# Substitutions in a nanobody directed at a Rhodococcus three-helix bundle

A phenylalanine on one helix of the target presents its ring to the binder, with hydrophobic neighbours beside it and a cluster of arginines farther along. The target is a three-helix bundle dimerization domain-containing protein from Rhodococcus sp. B50, possibly represented here by just one domain. The binder is a 124-residue nanobody (VHH). All structures and outcomes below are model predictions, untested by experiment.

Target sequence: MSDIYTDHEAHGLERAVASLVQQFPQLPETVVRQAVAEAVRAYQGRPIREFIPLFVERRARRALAADSH

Starting nanobody: QVQLVESGGGLVQAGGSLKVSCAASGRTSGIQAVAWFRQAPGKEREFVSGIFRDGRTVYADSVKGRFTISRDNTKNTVSLQMDSLKPEDTAVYYCAAHVYDADIGRPDDDFDYWGQGTQVTVSS

Folding the sequences together gives this model.
């Protein structure tokens, strides 16, 4: 199985990171990127990849919100 | 809560056209994407098309060039115009929504709300 994402998926994931950095300005970008990476692993093997960045953003946002307290 | 209701299904001859619509009601401001799926008897449900909140659209390869997804925000409606229909397009068509803030107790599903479906039948 290839580990290479399409350009569209990679671009969507960078949009998710940018959005989360703006939502959590108190967190280092590295922490946001780690949360996104964790969320991406939850969706490995899913056949419909076009929505992965959207699902990833919600999952990562929930993780970051829970930890910020 | 979001409720989704499909309409516009029916019987059409091959080469014909149909438009199916998905009307959303309830707390629709949180919808981040709406997608169409279809399921033929004995087959797994498959992705057809989707539209994101920002207006970007995606299509499955099998329908690209024949189907057009669109959204009317004033009516909270997403529609799928299906042209050049083939018997292989026969299925129940479902709309589904992904929302920004799904309930914490909900399982980690990809799409949070589903309609009950509308039958599209394409005869030879």
């Amino acid at each position: 199985m290839s580990d290479i994402y399409t350009d569209h998926e990679a671009h969507g994931l960078e949009r998710a990171v940018a959005s989360l950095v703006q939502q959590f300005p108190q967190l280092p970008e590295t922490v946001v990127r780690q949360a996104v990476a964790e969320a991406v692993r939850a969706y490995q093997g899913r056949p419909i990849r076009e929505f992965i960045p959207l699902f990833v953003e919600r999952r990562a946002r929930r993780a970051l919100a829970a930890d910020s307290h | 809560q979001v409720q989704l209701v499909e309409s516009g299904g029916g019987l059409v001859q091959a080469g014909g056209s149909l438009k199916v619509s998905c009307a959303a009601s309830g707390r629709t401001s949180g919808i981040q994407a709406v997608a169409w799926f279809r399921q033929a008897p004995g087959k797994e449900r498959e992705f057809v098309s989707g539209i994101f909140r920002d207006g970007r659209t995606v299509y499955a390869d099998s329908v690209k060039g024949r189907f057009t997804i669109s959204r009317d925000n004033t009516k909270n409606t997403v529609s799928l115009q299906m042209d050049s229909l083939k018997p292989e397009d026969t299925a129940v068509y479902y709309c589904a929504a992904h929302v920004y803030d799904a309930d914490i107790g909900r399982p980690d599903d990809d799409f949070d709300y589903w309609g009950q479906g509308t039958q599209v039948t394409v005869s030879s």

Numbering runs sequentially along each chain rather than following an antibody scheme. The phenylalanine is target Phe51, which the starting nanobody contacts through its framework and all three CDR loops. CDR3 also meets target Arg46, Arg58, Arg59 and Arg61. Each trial alters the nanobody and is compared with the baseline, the best design up to that point.

## Trial 1. Positions 111 and 112

With leucine in place of Phe111 and histidine in place of Asp112, both in CDR3, predicted affinity is lower. In the baseline, Phe111 rests against target Phe51 and Phe55, and Asp112 forms a salt bridge with target Arg58. The variant cannot be placed reliably, so its contacts are unknown. Losing the aromatic ring, exchanging the acid, or both could be responsible.

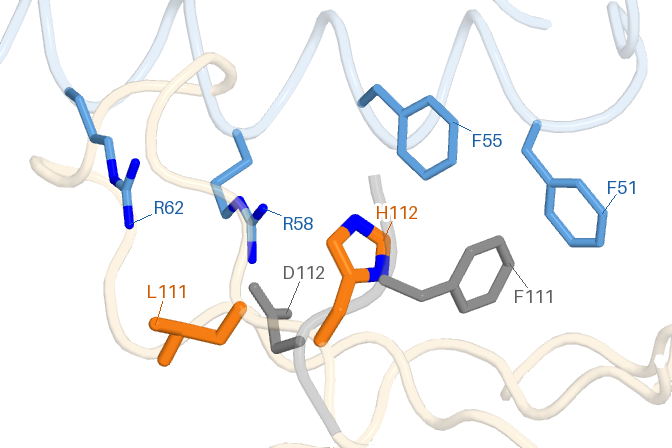
Leu111 and His112, overlaid on the baseline pose near target Phe51, Phe55, Arg58 and Arg62, with old side chains gray, new ones orange and target residues blue. Dashes in these pictures mark polar contacts in a single prediction; some don't hold up in repeat predictions, and the text doesn't count them.

## Trial 2. Position 108

Serine in place of Asp108 in CDR3 scores about level with the baseline and is not adopted. The aspartate lies against target Arg59 and pairs with its charge, whereas the serine makes a backbone hydrogen bond to target Arg46. Either the salt bridge contributes little or the new bond offsets its loss.

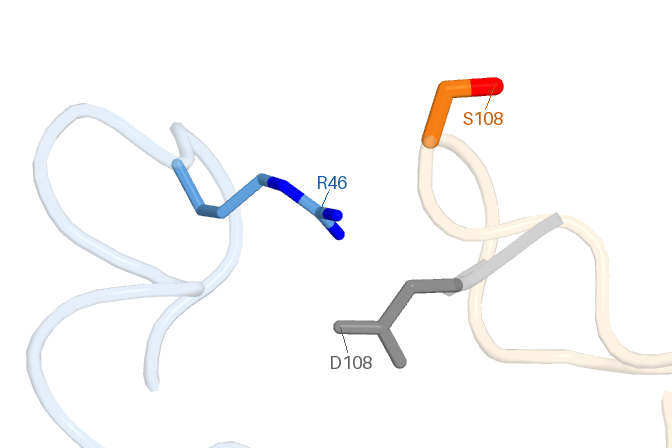
Serine in place of Asp108 near target Arg46, with the old binder overlaid on the new pose.

## Trial 3. Position 35

Proline in place of Ala35 in CDR1 leaves predicted affinity essentially unchanged. Both residues touch target Phe51, which suggests that either compact, nonpolar side chain can border the ring. Alanine stays.

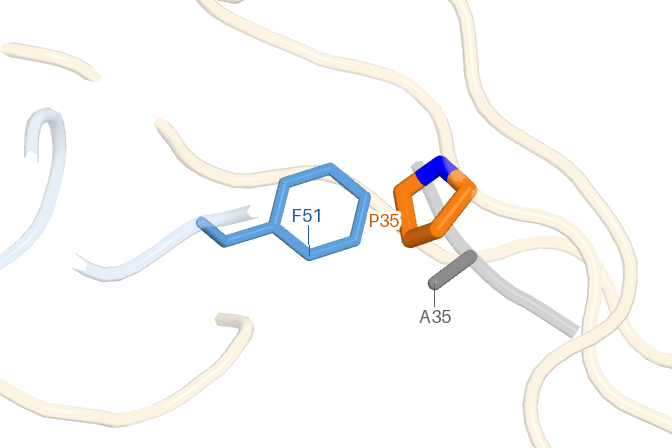
Proline in place of Ala35, beside target Phe51.

## Trial 4. Positions 100 and 111

The modelled interface deteriorates with aspartate in place of Tyr100 and isoleucine in place of Phe111, both in CDR3. Tyr100 hydrogen bonds to target Gln23 and meets target Arg61 through packing and a backbone hydrogen bond, while Phe111 lies against target Phe51 and Phe55. No dependable binding arrangement emerges for the variant. An aliphatic residue may cover those rings less well, but the change at position 100 could equally be the cause.

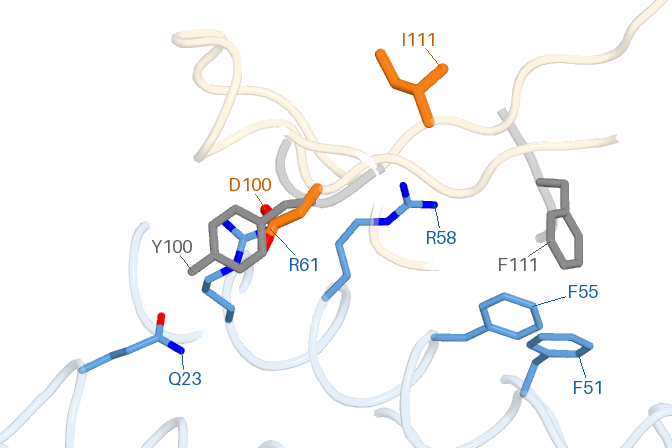
Asp100 and Ile111, overlaid on the baseline pose near target Gln23, Phe51, Phe55, Arg58 and Arg61.

## Trial 5. Position 52

Leucine in place of Phe52 in CDR2 is predicted to boost binding, and the variant becomes the baseline. Both side chains contact target Phe51 and Leu54, so the partners alone do not explain the gain. Leucine may fit the space more comfortably, keeping hydrophobic contact with less bulk.

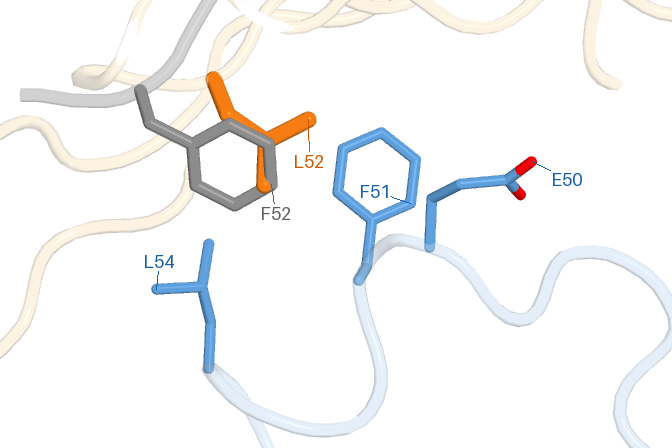
Leucine in place of Phe52, with target Glu50, Phe51 and Leu54.

## Trial 6. Position 100

Predicted affinity holds roughly steady with isoleucine in place of Tyr100. In the current baseline, the tyrosine hydrogen bonds to target Gln23, Glu57 and Arg61 and leans on the latter two. Isoleucine makes no persistent contact with the target. The tyrosine is retained, but its interactions appear to add little net benefit, perhaps because exposed polar groups can bond to water instead.

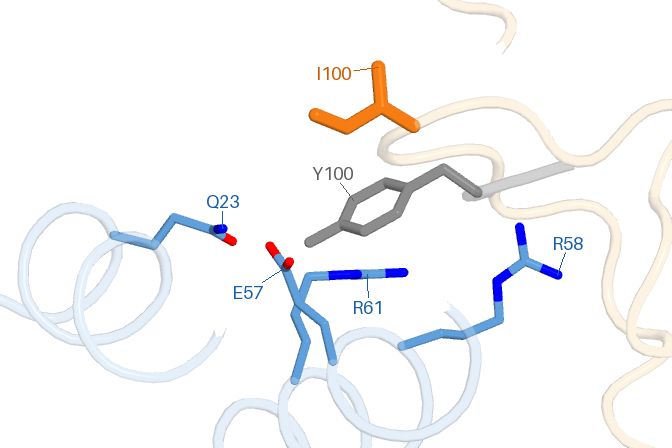
Isoleucine in place of Tyr100, with target Gln23, Glu57, Arg58 and Arg61.

## Trial 7. Positions 52 and 58

Phenylalanine in place of Leu52, together with phenylalanine in place of Val58, scores about the same as the baseline. Within CDR2, Phe52 adds target Glu50 to the leucine's partners, Phe51 and Leu54. Phe58 keeps the valine's contacts with target Glu50 and Phe51 and also reaches target Ile48. In CDR3, Asp103 gains a backbone hydrogen bond to target Arg62.

Since leucine was preferred in trial 5, these additions may be offsetting a cost at position 52. Neither substitution is kept.

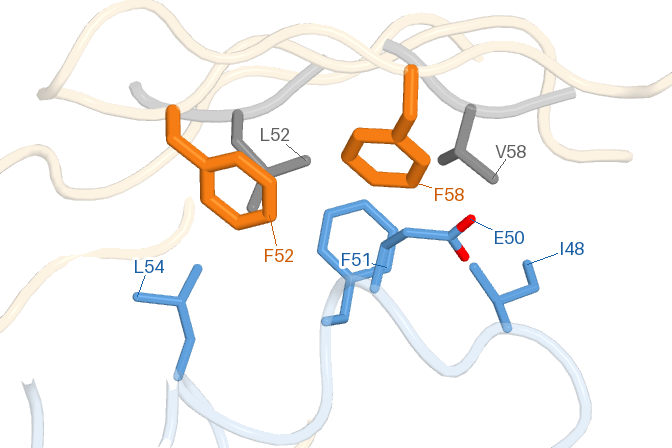
Phenylalanines in place of Leu52 and Val58, with target Ile48, Glu50, Phe51 and Leu54.

## Trial 8. Positions 100 and 112

Glutamate in place of Tyr100 and tyrosine in place of Asp112 are together predicted to diminish binding sharply. The pair removes the tyrosine that meets target Gln23, Glu57 and Arg61 and the acid that pairs with target Arg58, and the variant's position on the target is uncertain. Because isoleucine was tolerated at position 100, losing that ring is an unlikely explanation by itself. Repulsion from target Glu57 or excess bulk at position 112 is more plausible.

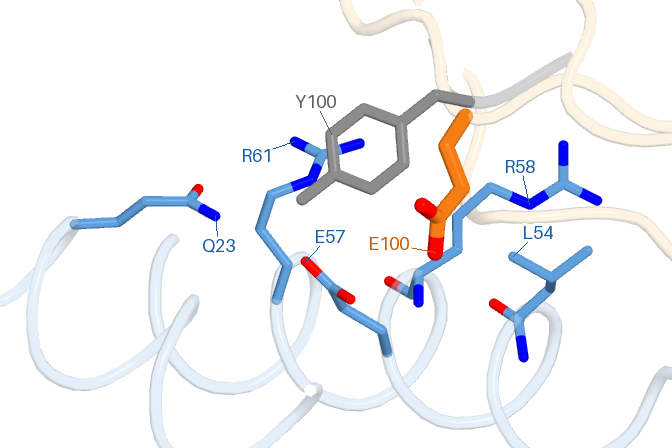
Glutamate in place of Tyr100, overlaid on the baseline pose near target Gln23, Leu54, Glu57, Arg58 and Arg61.

## Trial 9. Position 112

The modelled interface improves with glutamine in place of Asp112, which is carried forward. The salt bridge to target Arg58 gives way to packing against the same arginine. Elsewhere in CDR3, Val99 loses its backbone hydrogen bond to target Arg58, Ile104 gains one, and Pro107 comes to rest on target Arg62. The longer, neutral side chain may let the loop settle more favorably around the arginines, outweighing the lost charge pair.

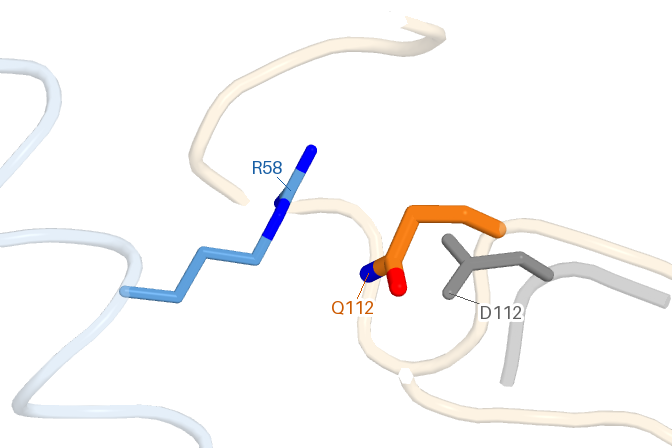
Glutamine in place of Asp112, beside target Arg58.

## Trial 10. Position 107

Tryptophan in place of Pro107 in CDR3 scores below the baseline. Proline sits against target Arg62 and makes a backbone hydrogen bond to target Arg58, whereas tryptophan finds no lasting partner. Binder Val99 recovers its backbone bond to target Arg58. In CDR2, Leu52 trades target Glu50 for Leu54, and Val58 loses target Ile48 and Phe51. Such distant changes suggest that the proline helps hold a loop shape that seats the whole nanobody.

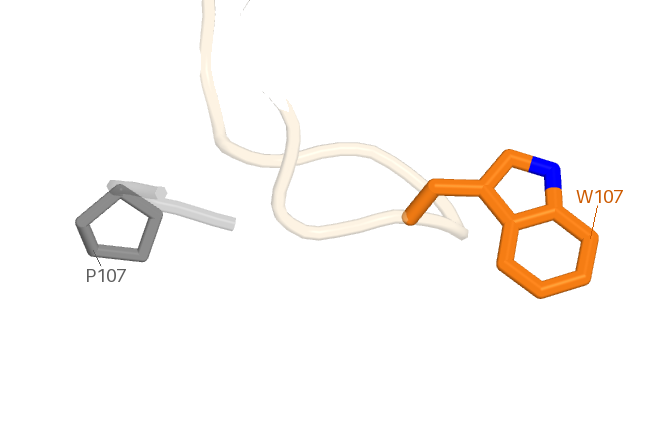
Tryptophan in place of Pro107, with the old binder overlaid on the new pose and no target residue near enough to draw.

## Trial 11. Positions 100 and 102

With lysine in place of Tyr100 and aspartate in place of Ala102, predicted affinity is higher, and both enter the baseline. The tyrosine's contacts with target Gln23, Glu57 and Arg61 are exchanged for a lysine salt bridge to Glu57 and a hydrogen bond to target Ser19. Ala102 only grazes target Arg58, Arg61 and Arg62, while Asp102 makes a backbone hydrogen bond to Arg58.

Between them, binder Asp101 gains a hydrogen bond to target Gln23 and packing against target Arg61, though it also nears the like charge of target Glu57. Each new charge plausibly complements its surroundings, but the gain cannot be assigned to either alone.

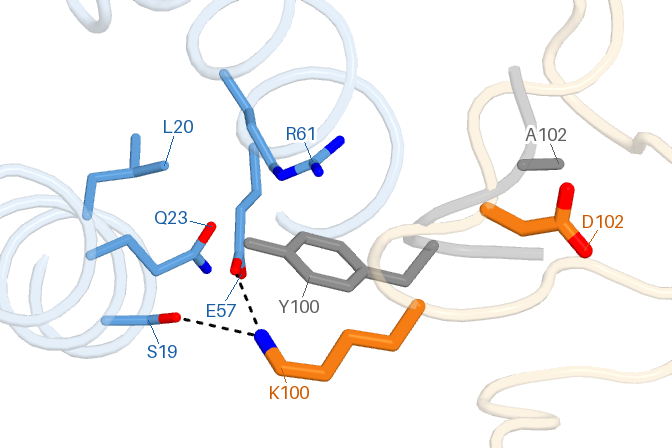
Lysine in place of Tyr100 and aspartate in place of Ala102, with target Ser19, Leu20, Gln23, Glu57 and Arg61.

## Trial 12. Positions 50 and 52

Serine in place of Gly50 and phenylalanine in place of Leu52, both in CDR2, score far below the baseline. Serine presses on target Phe51, which glycine only brushes, and Phe52 adds target Leu54 to the leucine's partners, Glu50 and Phe51. However, binder Ala33 loses target Phe51, and binder Val58 loses both that ring and target Ile48. The added bulk seems to displace neighbouring contacts, although this trial cannot apportion the effect.

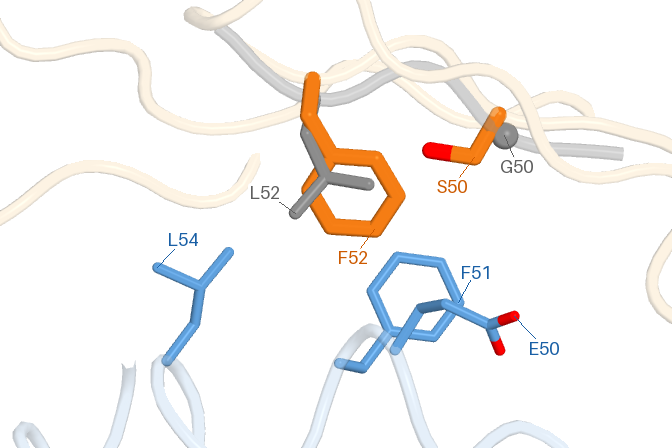
Serine in place of Gly50 and phenylalanine in place of Leu52, with target Glu50, Phe51 and Leu54.

## Trial 13. Positions 32 and 110

Predicted affinity is much lower with tyrosine in place of Gln32 in CDR1 and tyrosine in place of Asp110 in CDR3. Gln32 lies against target Leu54. Asp110 forms a salt bridge with target Arg46, hydrogen bonds to target Tyr43 and touches target Phe55. The variant has no well-defined placement. Tyrosine cannot reproduce the aspartate's charge pairing, and either new ring might crowd the interface.

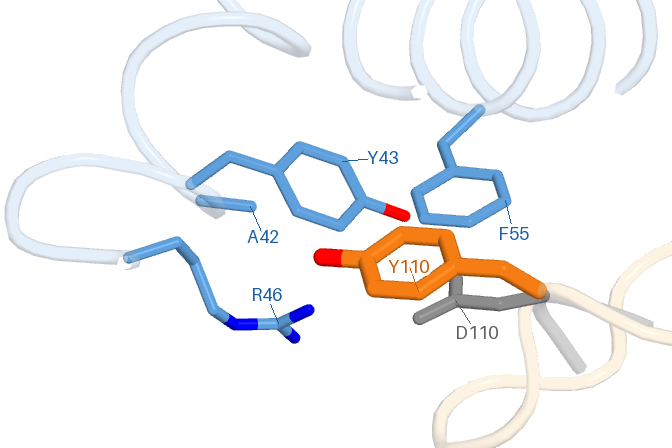
Tyrosine in place of Asp110, overlaid on the baseline pose near target Ala42, Tyr43, Arg46 and Phe55.

## Trial 14. Positions 101 and 108

The modelled interface deteriorates greatly with serine in place of Asp101 and serine in place of Asp108, both in CDR3. Asp101 pairs with target Arg61 and hydrogen bonds to target Gln23, whereas Asp108 now makes only glancing contact with target Arg59. The variant's contacts cannot be established. Ser108 was tolerated on an earlier baseline, making the loss of Asp101 the likelier cause.

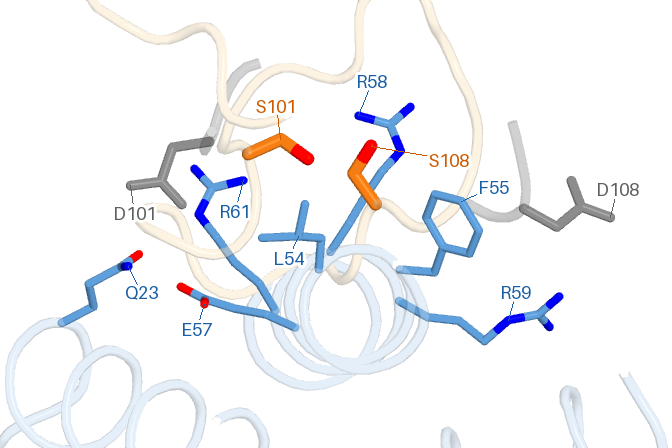
Ser101 and Ser108, overlaid on the baseline pose near target residues including Gln23, Glu57, Arg59 and Arg61.

## Trial 15. Position 102

Asparagine in place of Asp102 is predicted to diminish binding. It keeps the backbone hydrogen bond to target Arg58 and adds another to target Arg61. However, binder Lys100 loses its bond to target Ser19, and binder Asp101 loses its bond to target Gln23 and its packing against Arg61. As the amide and acid are similar in size, the negative charge probably helps position this stretch of CDR3 among the arginines.

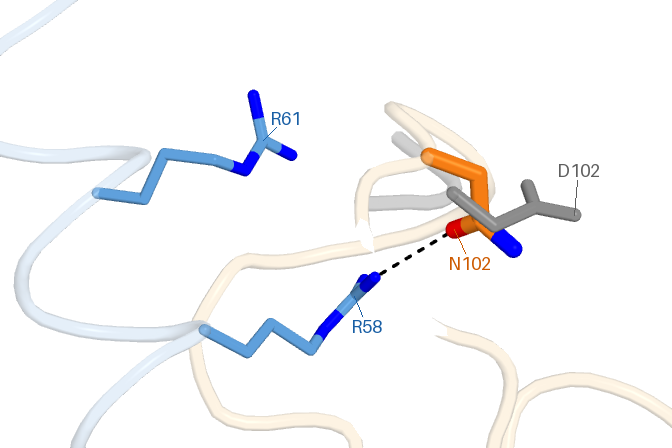
Asparagine in place of Asp102, with target Arg58 and Arg61.

## Trial 16. Position 110

On its own, serine in place of Asp110 scores far below the baseline. No trustworthy arrangement replaces the one in which the aspartate meets target Tyr43, Arg46 and Phe55. Serine can hydrogen bond, but it is shorter and uncharged, so the carboxylate appears to be an anchor. Its loss could also suffice to explain trial 13.

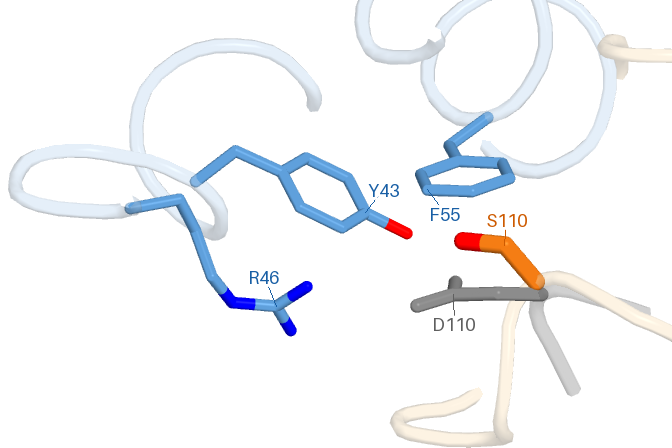
Serine in place of Asp110, overlaid on the baseline pose near target Tyr43, Arg46 and Phe55.

## Trial 17. Positions 101 and 110

With leucine in place of Asp101 and serine in place of Asp110, predicted affinity is far lower. The acids that pair with target Arg61 and Arg46 are both gone, and the nanobody cannot be positioned with confidence. Ser110 alone already causes a large drop, so this result says little about leucine, although it cannot supply the aspartate's side-chain bonds.

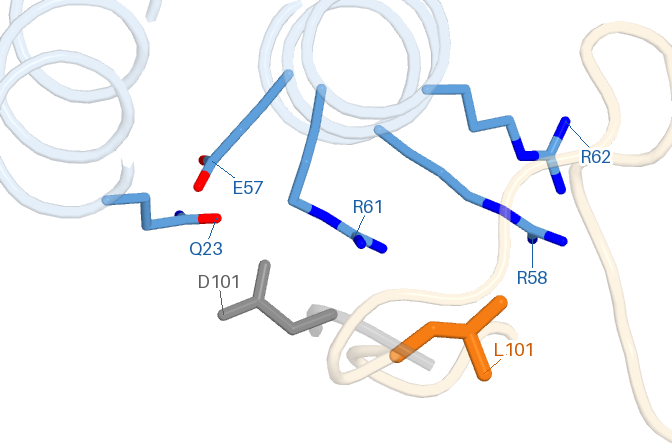
Leucine in place of Asp101, with target Gln23, Glu57, Arg58, Arg61 and Arg62.

## Trial 18. Position 101

Glutamine in place of Asp101 is predicted to diminish binding severely. The aspartate engages target Gln23 and Arg61, but glutamine maintains no contact. Binder Lys100 also loses target Ser19 and Glu57, and binder Asp102 loses its backbone bond to target Arg58. Despite the nearby negative charge of Glu57, the short acid appears to secure this whole segment. The substitution that helps at position 112 therefore does not transfer here.

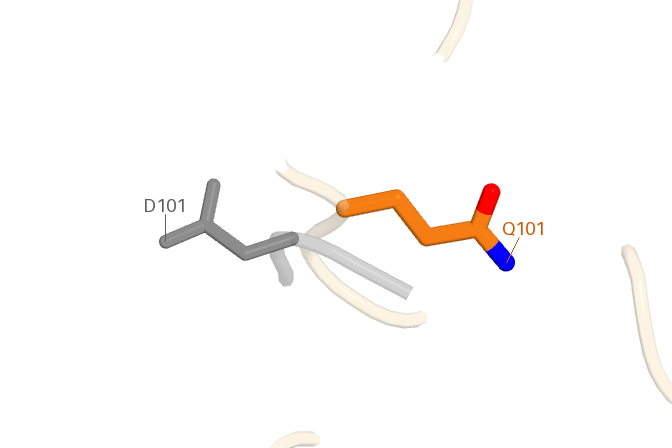
Glutamine in place of Asp101, with the old binder overlaid on the new pose and no target residue within drawing range.

## Trial 19. Position 52

The modelled interface deteriorates markedly with phenylalanine in place of Leu52. The ring keeps target Glu50 and Phe51 and adds Leu54, but binder Val58 loses target Ile48 and Phe51, and binder Lys100 loses target Ser19. A large drop thus occurs without the Ser50 of trial 12. The ring may hold Val58 away from the target, a gap that the larger Phe58 could have bridged in trial 7.

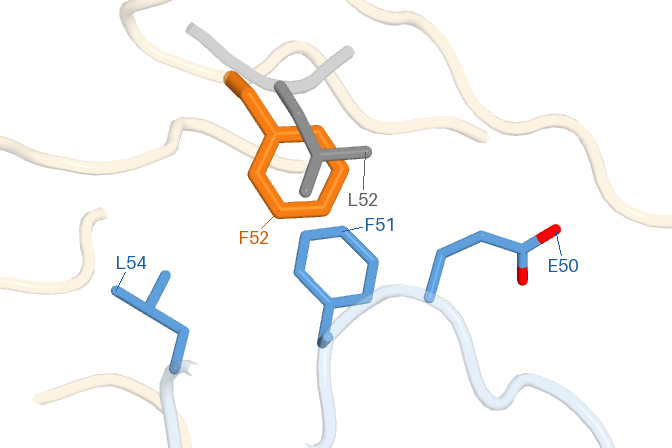
Phenylalanine in place of Leu52, with target Glu50, Phe51 and Leu54.

## The resulting design

The best design is that of trial 11. It carries leucine in place of Phe52, lysine in place of Tyr100, aspartate in place of Ala102 and glutamine in place of Asp112. It scores far above the starting nanobody, and its interface is predicted with confidence.

Final nanobody: QVQLVESGGGLVQAGGSLKVSCAASGRTSGIQAVAWFRQAPGKEREFVSGILRDGRTVYADSVKGRFTISRDNTKNTVSLQMDSLKPEDTAVYYCAAHVKDDDIGRPDDDFQYWGQGTQVTVSS

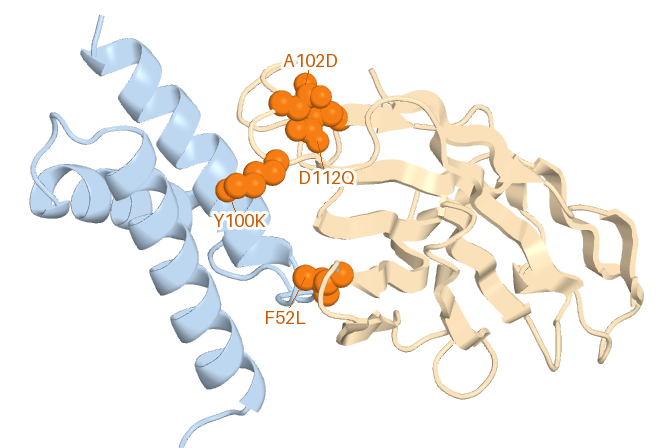
The whole final complex, with the target pale blue, the binder pale orange and side chains that differ from the start as orange spheres.

## What the predictions favor for this target

Around target Ile48, Phe51, Leu54 and Phe55, the predictions favor closely fitted nonpolar side chains, supplied by binder Ala33, Phe47, Leu52, Val58 and Phe111. Leucine is preferred to phenylalanine at position 52 when valine occupies position 58. Phe111 seems worth keeping, although it was replaced only alongside other substitutions.

Among the target's arginines, the predictions favor specifically placed acids: binder Asp110 for target Arg46 and Tyr43, and binder Asp101 for target Arg61 and Gln23. Aspartate is also preferred to asparagine at position 102, and in the same design binder Lys100 complements target Glu57. Not every salt bridge is needed, since position 108 tolerated serine and position 112 does better with glutamine against target Arg58. The CDR3 backbone also bonds to target Arg58 and Arg62, in a shape that Pro107 probably supports.

The changes to avoid are neutral replacements for binder Asp101, Asp102 or Asp110, a bulky ring in place of Pro107, and extra bulk near target Phe51 that gains local contact while dislodging its neighbours.